Mutational analysis of a minibinder against a Puccinia lipid transfer protein

The site on the Puccinia phosphatidylglycerol/phosphatidylinositol transfer protein posed a mixed chemical problem. A binder had to satisfy the backbone hydrogen-bonding groups of an exposed strand, cover a surface of small and aromatic side chains, and accommodate flanking loops that carry acidic residues. The structures and binding effects described here were all inferred by computation, and none was measured.

Target sequence: MIYSGISSLIGLLLANSVRSDLIQPPPFLVQSAALVDNQGQPIIPPDISNQVAFTNCPAGDYPVYGNVESMTITPCQKATLGDPCTFVKGNNYTIQFIFTTSLSSNHPRSSIVATGKDGAYAYSGQSFNGCKYASCPVFADRRSAYTYNFHTLASSFDHLTFNLTQDVEGPSMFCAGTPIIFHK

Starting binder sequence: QDDEDEGKIVHVSKKEMKELQNLMEEYKKTKKSNTKKRKKILKKLLKKKHKFRYYKPGFFYFLAEAEKQ

Modelled complex:
Amino acid sequence: MIYSGISSLIGLLLANSVRSDLIQPPPFLVQSAALVDNQGQPIIPPDISNQVAFTNCPAGDYPVYGNVESMTITPCQKATLGDPCTFVKGNNYTIQFIFTTSLSSNHPRSSIVATGKDGAYAYSGQSFNGCKYASCPVFADRRSAYTYNFHTLASSFDHLTFNLTQDVEGPSMFCAGTPIIFHK
Amino acid sequence: QDDEDEGKIVHVSKKEMKELQNLMEEYKKTKKSNTKKRKKILKKLLKKKHKFRYYKPGFFYFLAEAEKQ
Repeated sequence: MIYSGISSLIGLLLANSVRSDLIQPPPFLVQSAALVDNQGQPIIPPDISNQVAFTNCPAGDYPVYGNVESMTITPCQKATLGDPCTFVKGNNYTIQFIFTTSLSSNHPRSSIVATGKDGAYAYSGQSFNGCKYASCPVFADRRSAYTYNFHTLASSFDHLTFNLTQDVEGPSMFCAGTPIIFHK
Repeated sequence: QDDEDEGKIVHVSKKEMKELQNLMEEYKKTKKSNTKKRKKILKKLLKKKHKFRYYKPGFFYFLAEAEKQ
């Protein structure tokens, strides 16, 4: 029987004078724990209707050592599977990336940028602490999730870019963006 | 300044982004032997670090590489 949700067992060895009746998970199993979000909850496969097209950030600006496997936006209103999601100002959306990277980090840095005709915008309330959006540490060569709860404050932009770097200076663990549309 | 972050949107214009790009290109075009000019340009770039903290994905990487020289 395998249960990946009992992470507290890993710490029990020291606290409770581990008894012979307590089963420790193998070390490699701890390192390969189930894919979890920033709150430690198991990731459920998303509905295909919430999957969105995305692009990696342009090559040549700085190194990127990761790949996005999928991007979802929940909810996502769109006419066809390949269309951008239509957003409504003042609503809440959950944006999630599943990615792998060849880098490890205990303290990844996050930045989220919206762009439009008048330049670039960023909500000042976002955190640079990537551990607010991903489960830390982020381990090399393992699937990881990055989740952002997006409350739409403005509607003057048409593209979102997400960048998670190994530290303040980079390089990127992933960098990807998606076009968006606002209704109204 | 400390209470300005509540619910605000920080903006950088296309003109400002172009000015940053031009300054970075000027740095790259300045001969490495001209250390005086390179240090002067790097000082200007470092002053822009806070304003562009969200934006150009490679800017902090560029600054770190430049400071090693």

In the starting model, the 69-residue minibinder paired its strand with the target's, using backbone hydrogen bonds from binder K8, V10 and V12 to target S124, A122 and A120, respectively. Binder R53, Y54 and Y55, in helix 3, lay against the target's strand region, while binder F60, Y61 and A64, in helix 4, reached neighboring loops. Each variant was built on the best design so far, called the incumbent, and compared with it.

1. Mutation of Y to H at position 55 scored far above the starting design. In binder helix 3, the tyrosine had rested on target A120, whereas the histidine contacted target V113, A120 and Y121. The smaller ring probably settled more closely against these strands. This variant became the incumbent.

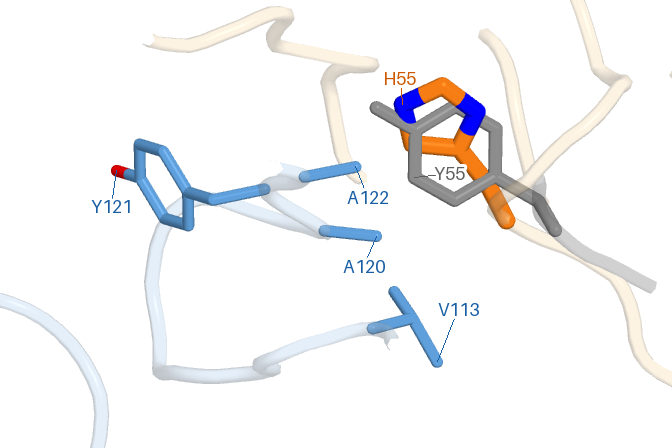
Y to H at position 55 near target V113, A120, Y121 and A122, with the old side chain gray, the new one orange and target residues blue. Here and below, any dashes link polar atoms that lie close in one sampled model; the discussion ignores those that don't recur across predictions.

2. Changing K to Y at position 14, in helix 2, was predicted to destabilize the complex. The lysine had lain against target K117 and hydrogen-bonded to its backbone. The tyrosine bonded to the backbone of target G116 instead and spread along the loop from G116 to G119. Broader coverage did not help, perhaps because a flexible cation better suited a loop bearing the acidic target D118. Binder K14 was kept.

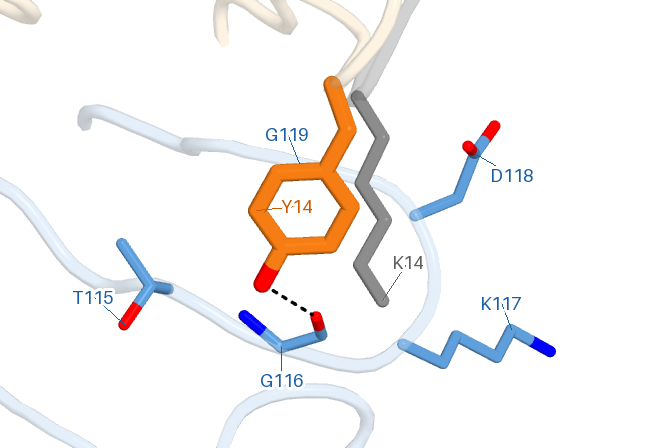
K to Y at position 14, beside target residues T115 to G119.

3. The variant with Y to L at position 61 scored far below the incumbent. From helix 4, the tyrosine had spanned target Y62 and P63 on one side and E169, G170 and P171 on the other. Leucine preserved the backbone hydrogen bond with target E169 but no longer reached Y62, suggesting that a long aromatic side chain was needed to bridge the loops fully. Elsewhere, binder K56 gained a salt bridge to target D61, while binder K8 lost its backbone pairing with target S124.

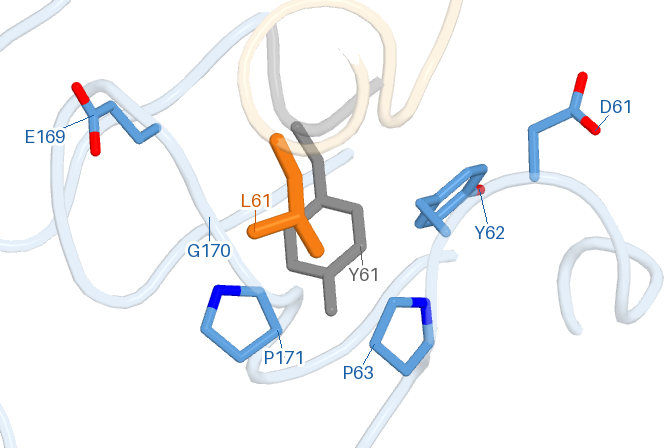
Y to L at position 61, among target Y62, P63 and E169 to P171.

4. Mutation of M to R at position 24 was predicted to be strongly damaging. The methionine, in helix 2, had only grazed target D61, and arginine formed a salt bridge with it. However, binder K28 lost its own bridge to that aspartate, and binder P57 and F60 lost contact with target Y62 and V168, respectively. The arginine appeared to trade one ion pair for another at the expense of packing, and it was not retained.

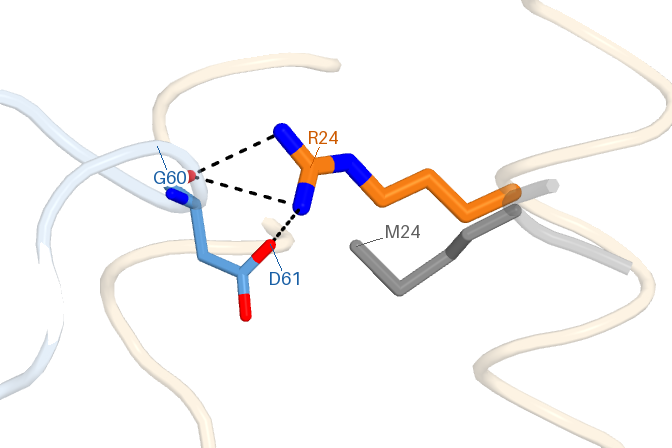
M to R at position 24, near target G60 and D61.

5. Together, Q to Y at position 21 and H to K at position 50 scored far below the incumbent. Neither position, in helices 2 and 3 respectively, had a persistent contact with the target before or after mutation. Binder H55 lost its contact with target V113, but the contacts did not explain so large a decline, and neither mutation could be singled out.

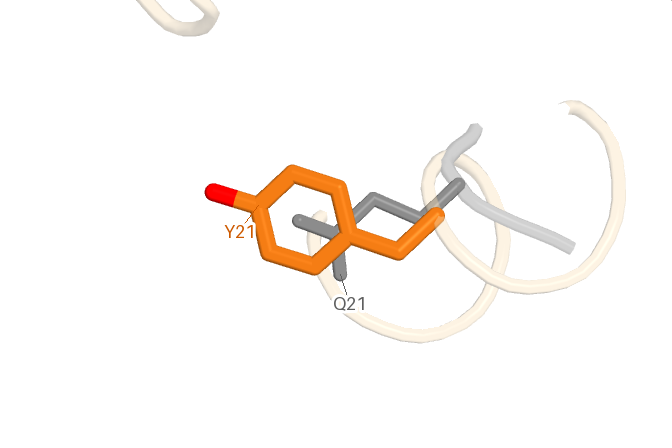
Q to Y at position 21, with no target residue close enough to be drawn.

6. Combining V to L at position 10 with Q to Y at position 21 was predicted to stabilize the complex. In the binder strand, leucine kept the valine's backbone pairing with target A122 and its packing against target S124, while binder Y21 made no lasting target contact. Elsewhere, binder M17 reached target A120 and binder K56 formed a salt bridge with target D61, although binder H55 lost target V113. The benefit may have come from a small adjustment of the whole interface and could not be assigned to either mutation alone. Both were carried forward with H55 in the new incumbent.

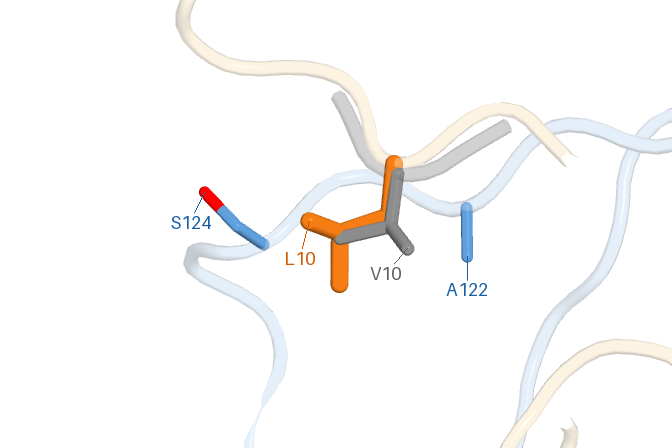
V to L at position 10, next to target A122 and S124.

7. Mutation of H to F at position 55 scored below the new incumbent. Phenylalanine retained the histidine's contacts with target A120, Y121 and A122 and added V113, but binder E25 came close to the like-charged target D61. Since histidine had also outperformed tyrosine, this position seemed to favor a compact, polar ring over a larger six-membered one.

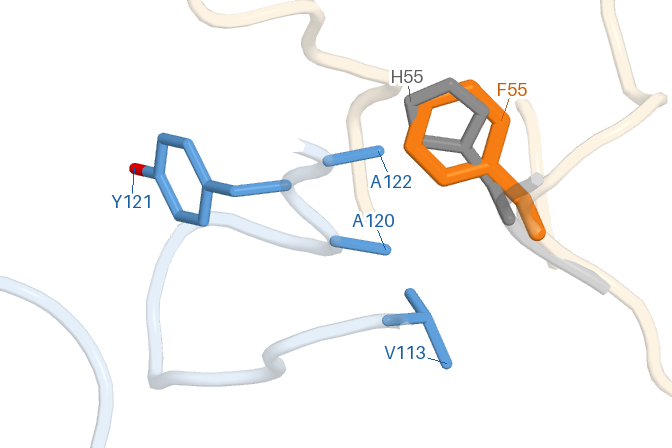
H to F at position 55, against target V113 and A120 to A122.

8. Changing Y to L at position 54 was predicted to destabilize the complex severely. The tyrosine, in helix 3, had packed against target A122, Q126 and F128. With leucine, the binder could not be placed reliably on the target, so no new contacts could be assigned. A short, branched side chain may have been unable to replace the broad ring beside target F128.

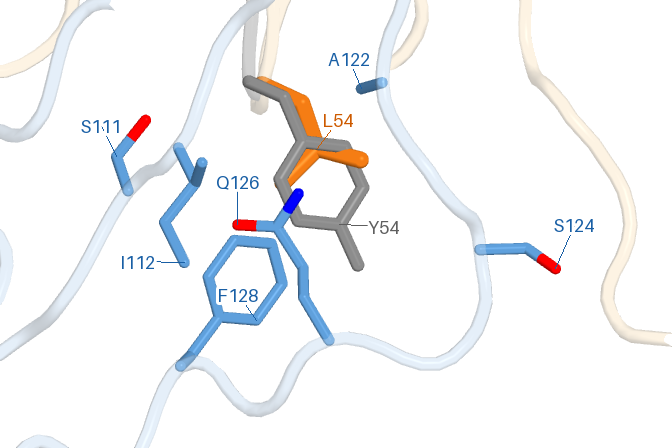
Y to L at position 54, with target residues including A122, Q126 and F128.

9. The pair L to F at position 10 and Y to F at position 54 was predicted to be highly damaging. Binder F10 still paired with target A122 and touched S124, and binder F54 still lay against target A122, Q126 and F128. These unchanged contacts offered no explanation. Added bulk in the strand, loss of the tyrosine hydroxyl, or both could have been responsible.

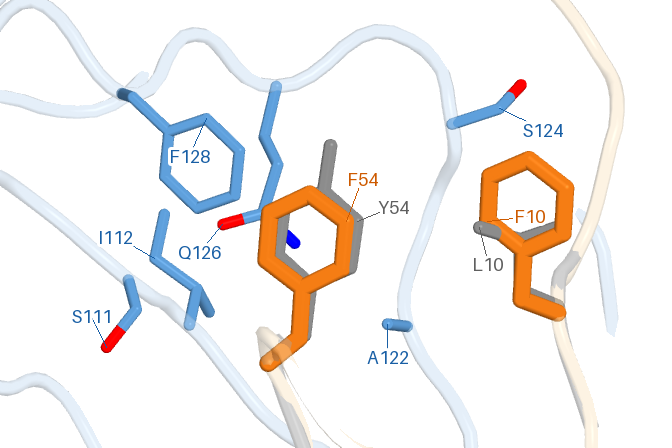
Y to F at position 54 and L to F at position 10, near target A122, S124, Q126 and F128.

10. On its own, L to F at position 10 scored below the incumbent. Its contacts with target A122 and S124 persisted, but the adjacent binder I9 lost target L153, and binder E25 approached the acidic target D61. The larger ring may have shifted the strand. The decline was smaller than in variant 9, implying that removal of the hydroxyl from binder Y54 had carried a cost of its own there.

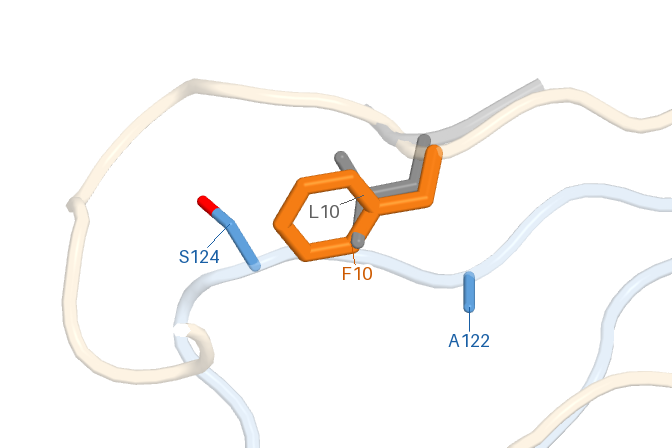
L to F at position 10, beside target A122 and S124.

11. With Y to R at position 54, the design scored far below the incumbent. Arginine kept the contacts with target A122 and F128 but exchanged packing against target Q126 for a hydrogen bond to its backbone. Taken with the leucine and phenylalanine variants, this suggested that the site favored a rigid aromatic ring and a polar tip together, as supplied by tyrosine.

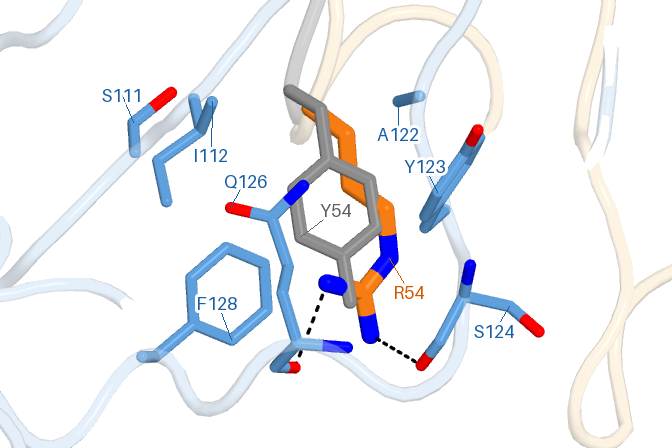
Y to R at position 54, among target S111, A122, S124, Q126 and F128.

12. Introducing D to E at position 2 and H to F at position 11 was predicted to be damaging. In the binder's N-terminal loop, glutamate reached target F128, where aspartate had had no consistent partner. In the strand, phenylalanine lay against target D118, G119 and Y121 but could not make the histidine's hydrogen bond to the D118 backbone. Binder Y54 gained contact with target S111, and binder H55 lost target Y121. The missing hydrogen bond was a plausible cause, although this variant did not separate the mutations.

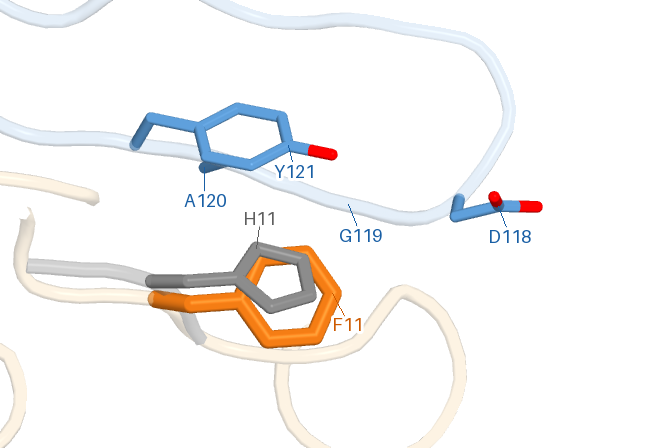
H to F at position 11, alongside target D118 to Y121.

13. Mutation of Y to H at position 61 was predicted to destabilize the complex greatly. Histidine maintained contact with target Y62, P63 and E169, kept the backbone pairing with E169 and added a hydrogen bond to that residue's backbone. It did not reach target G170 or P171. Leucine and histidine thus each left a different part of this surface uncovered, supporting the inference that the full span of tyrosine mattered.

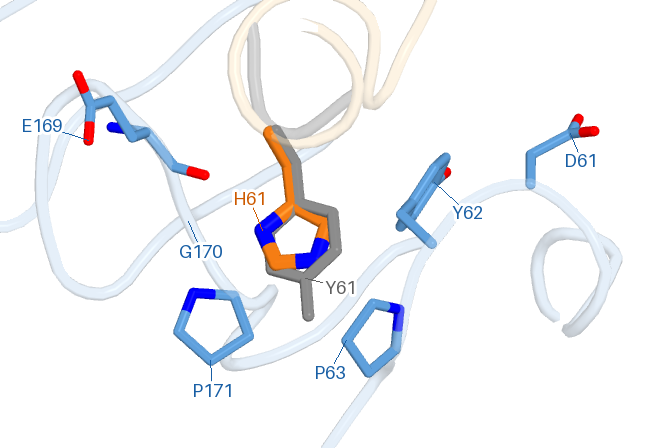
Y to H at position 61, with target Y62, P63, E169, G170 and P171.

14. A variant carrying H to W at position 11 and S to Y at position 13 scored far below the incumbent. Tryptophan stayed against target Y121 but lost the hydrogen bond to target D118, and tyrosine, like the serine before it, only skimmed target D118 and G119. Binder M17 and H55 lost contact with target A120 and A122, respectively. The added bulk in the strand may have disturbed nearby packing, though the share of each mutation was unresolved.

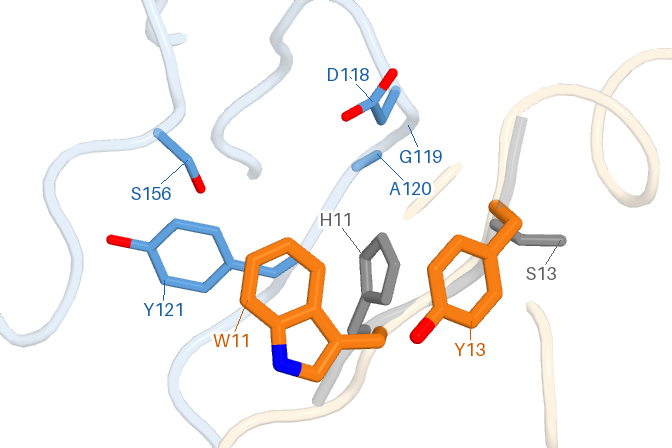
H to W at position 11 and S to Y at position 13, near target D118 to Y121 and S156.

15. The combination of I to V at position 9 and Y to K at position 61 was predicted to be severely damaging. Binder I9 had contacted target Y121, L153 and A154, and binder Y61 had bridged the target loops around P63 and P171. The variant yielded no dependable model of the complex. Loss of the ring was consistent with the earlier results at position 61, but shortening the isoleucine could also have contributed.

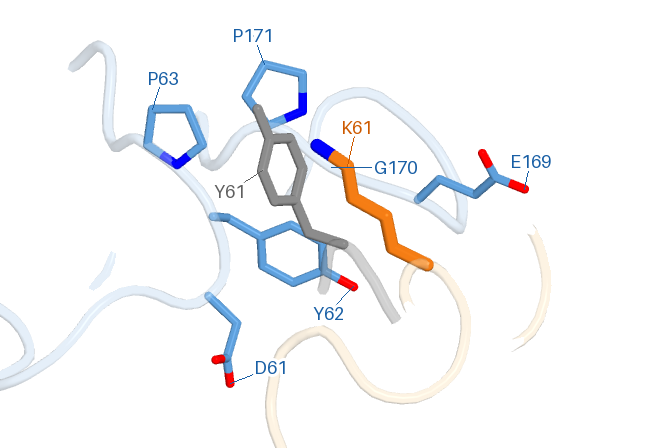
Y to K at position 61, with target D61 to P63 and E169 to P171.

16. Mutating V to L at position 12 and K to H at position 14 was predicted to destabilize the complex strongly. In the incumbent, these residues made backbone hydrogen bonds with target A120 and D118, respectively. The variant's placement was too uncertain for its contacts to be read. Losing either a strand-favoring valine or a positive charge might have unsettled this end of the pairing.

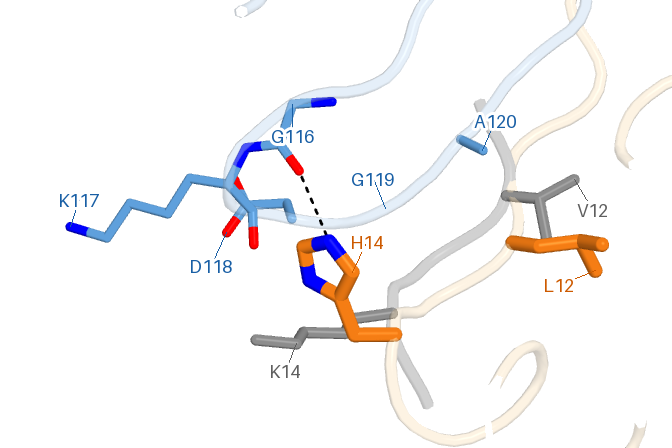
K to H at position 14 and V to L at position 12, beside target G116 to A120.

17. Made alone, H to F at position 11 scored far below the incumbent. Phenylalanine again contacted target D118, G119 and Y121 without hydrogen-bonding to the D118 backbone, while binder M17 lost target A120 and binder H55 lost target Y121. Every replacement of binder H11 had removed that bond, which pointed to its importance. The milder decline in variant 12 suggested that the glutamate at position 2 had partly compensated.

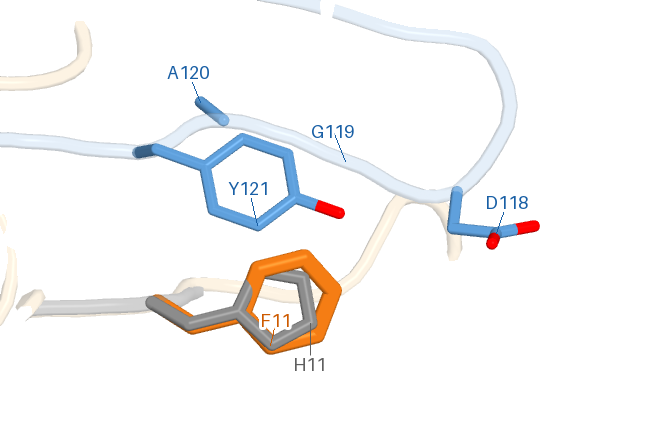
H to F at position 11, with target D118, G119, A120 and Y121.

The best design overall was variant 6, which carried V to L at position 10, Q to Y at position 21 and Y to H at position 55. It scored far above the starting design, and its interface was predicted with confidence.

Final binder sequence: QDDEDEGKILHVSKKEMKELYNLMEEYKKTKKSNTKKRKKILKKLLKKKHKFRYHKPGFFYFLAEAEKQ

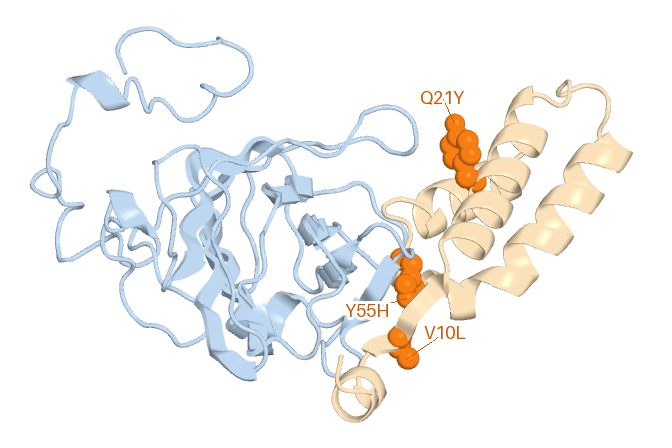
The final complex, with the target pale blue, the binder pale orange and side chains that differ from the start shown as orange spheres.

The predictions favored a binder whose residues 8 to 14 paired along the backbone of target D118 to S124. Within that segment, they favored histidine at position 11, able both to rest on target Y121 and to hydrogen-bond to the D118 backbone, an aliphatic residue over phenylalanine at position 10, and lysine at position 14. Binder I9 and V12 were changed only in pairs, so their individual requirements remained open.

In the helices, the predictions favored a compact histidine at position 55 over target A120 to A122, tyrosine at position 54 against target Q126 and F128, and tyrosine at position 61 reaching from target Y62 to P171. Binder K28 and K56 supplied positive charge to target D61, whereas an arginine directed there from position 24 was disfavored. The modelled changes to avoid were replacing binder Y54 or Y61, enlarging the rings at positions 11 and 55, and gaining new contacts at the cost of existing hydrogen bonds or packing.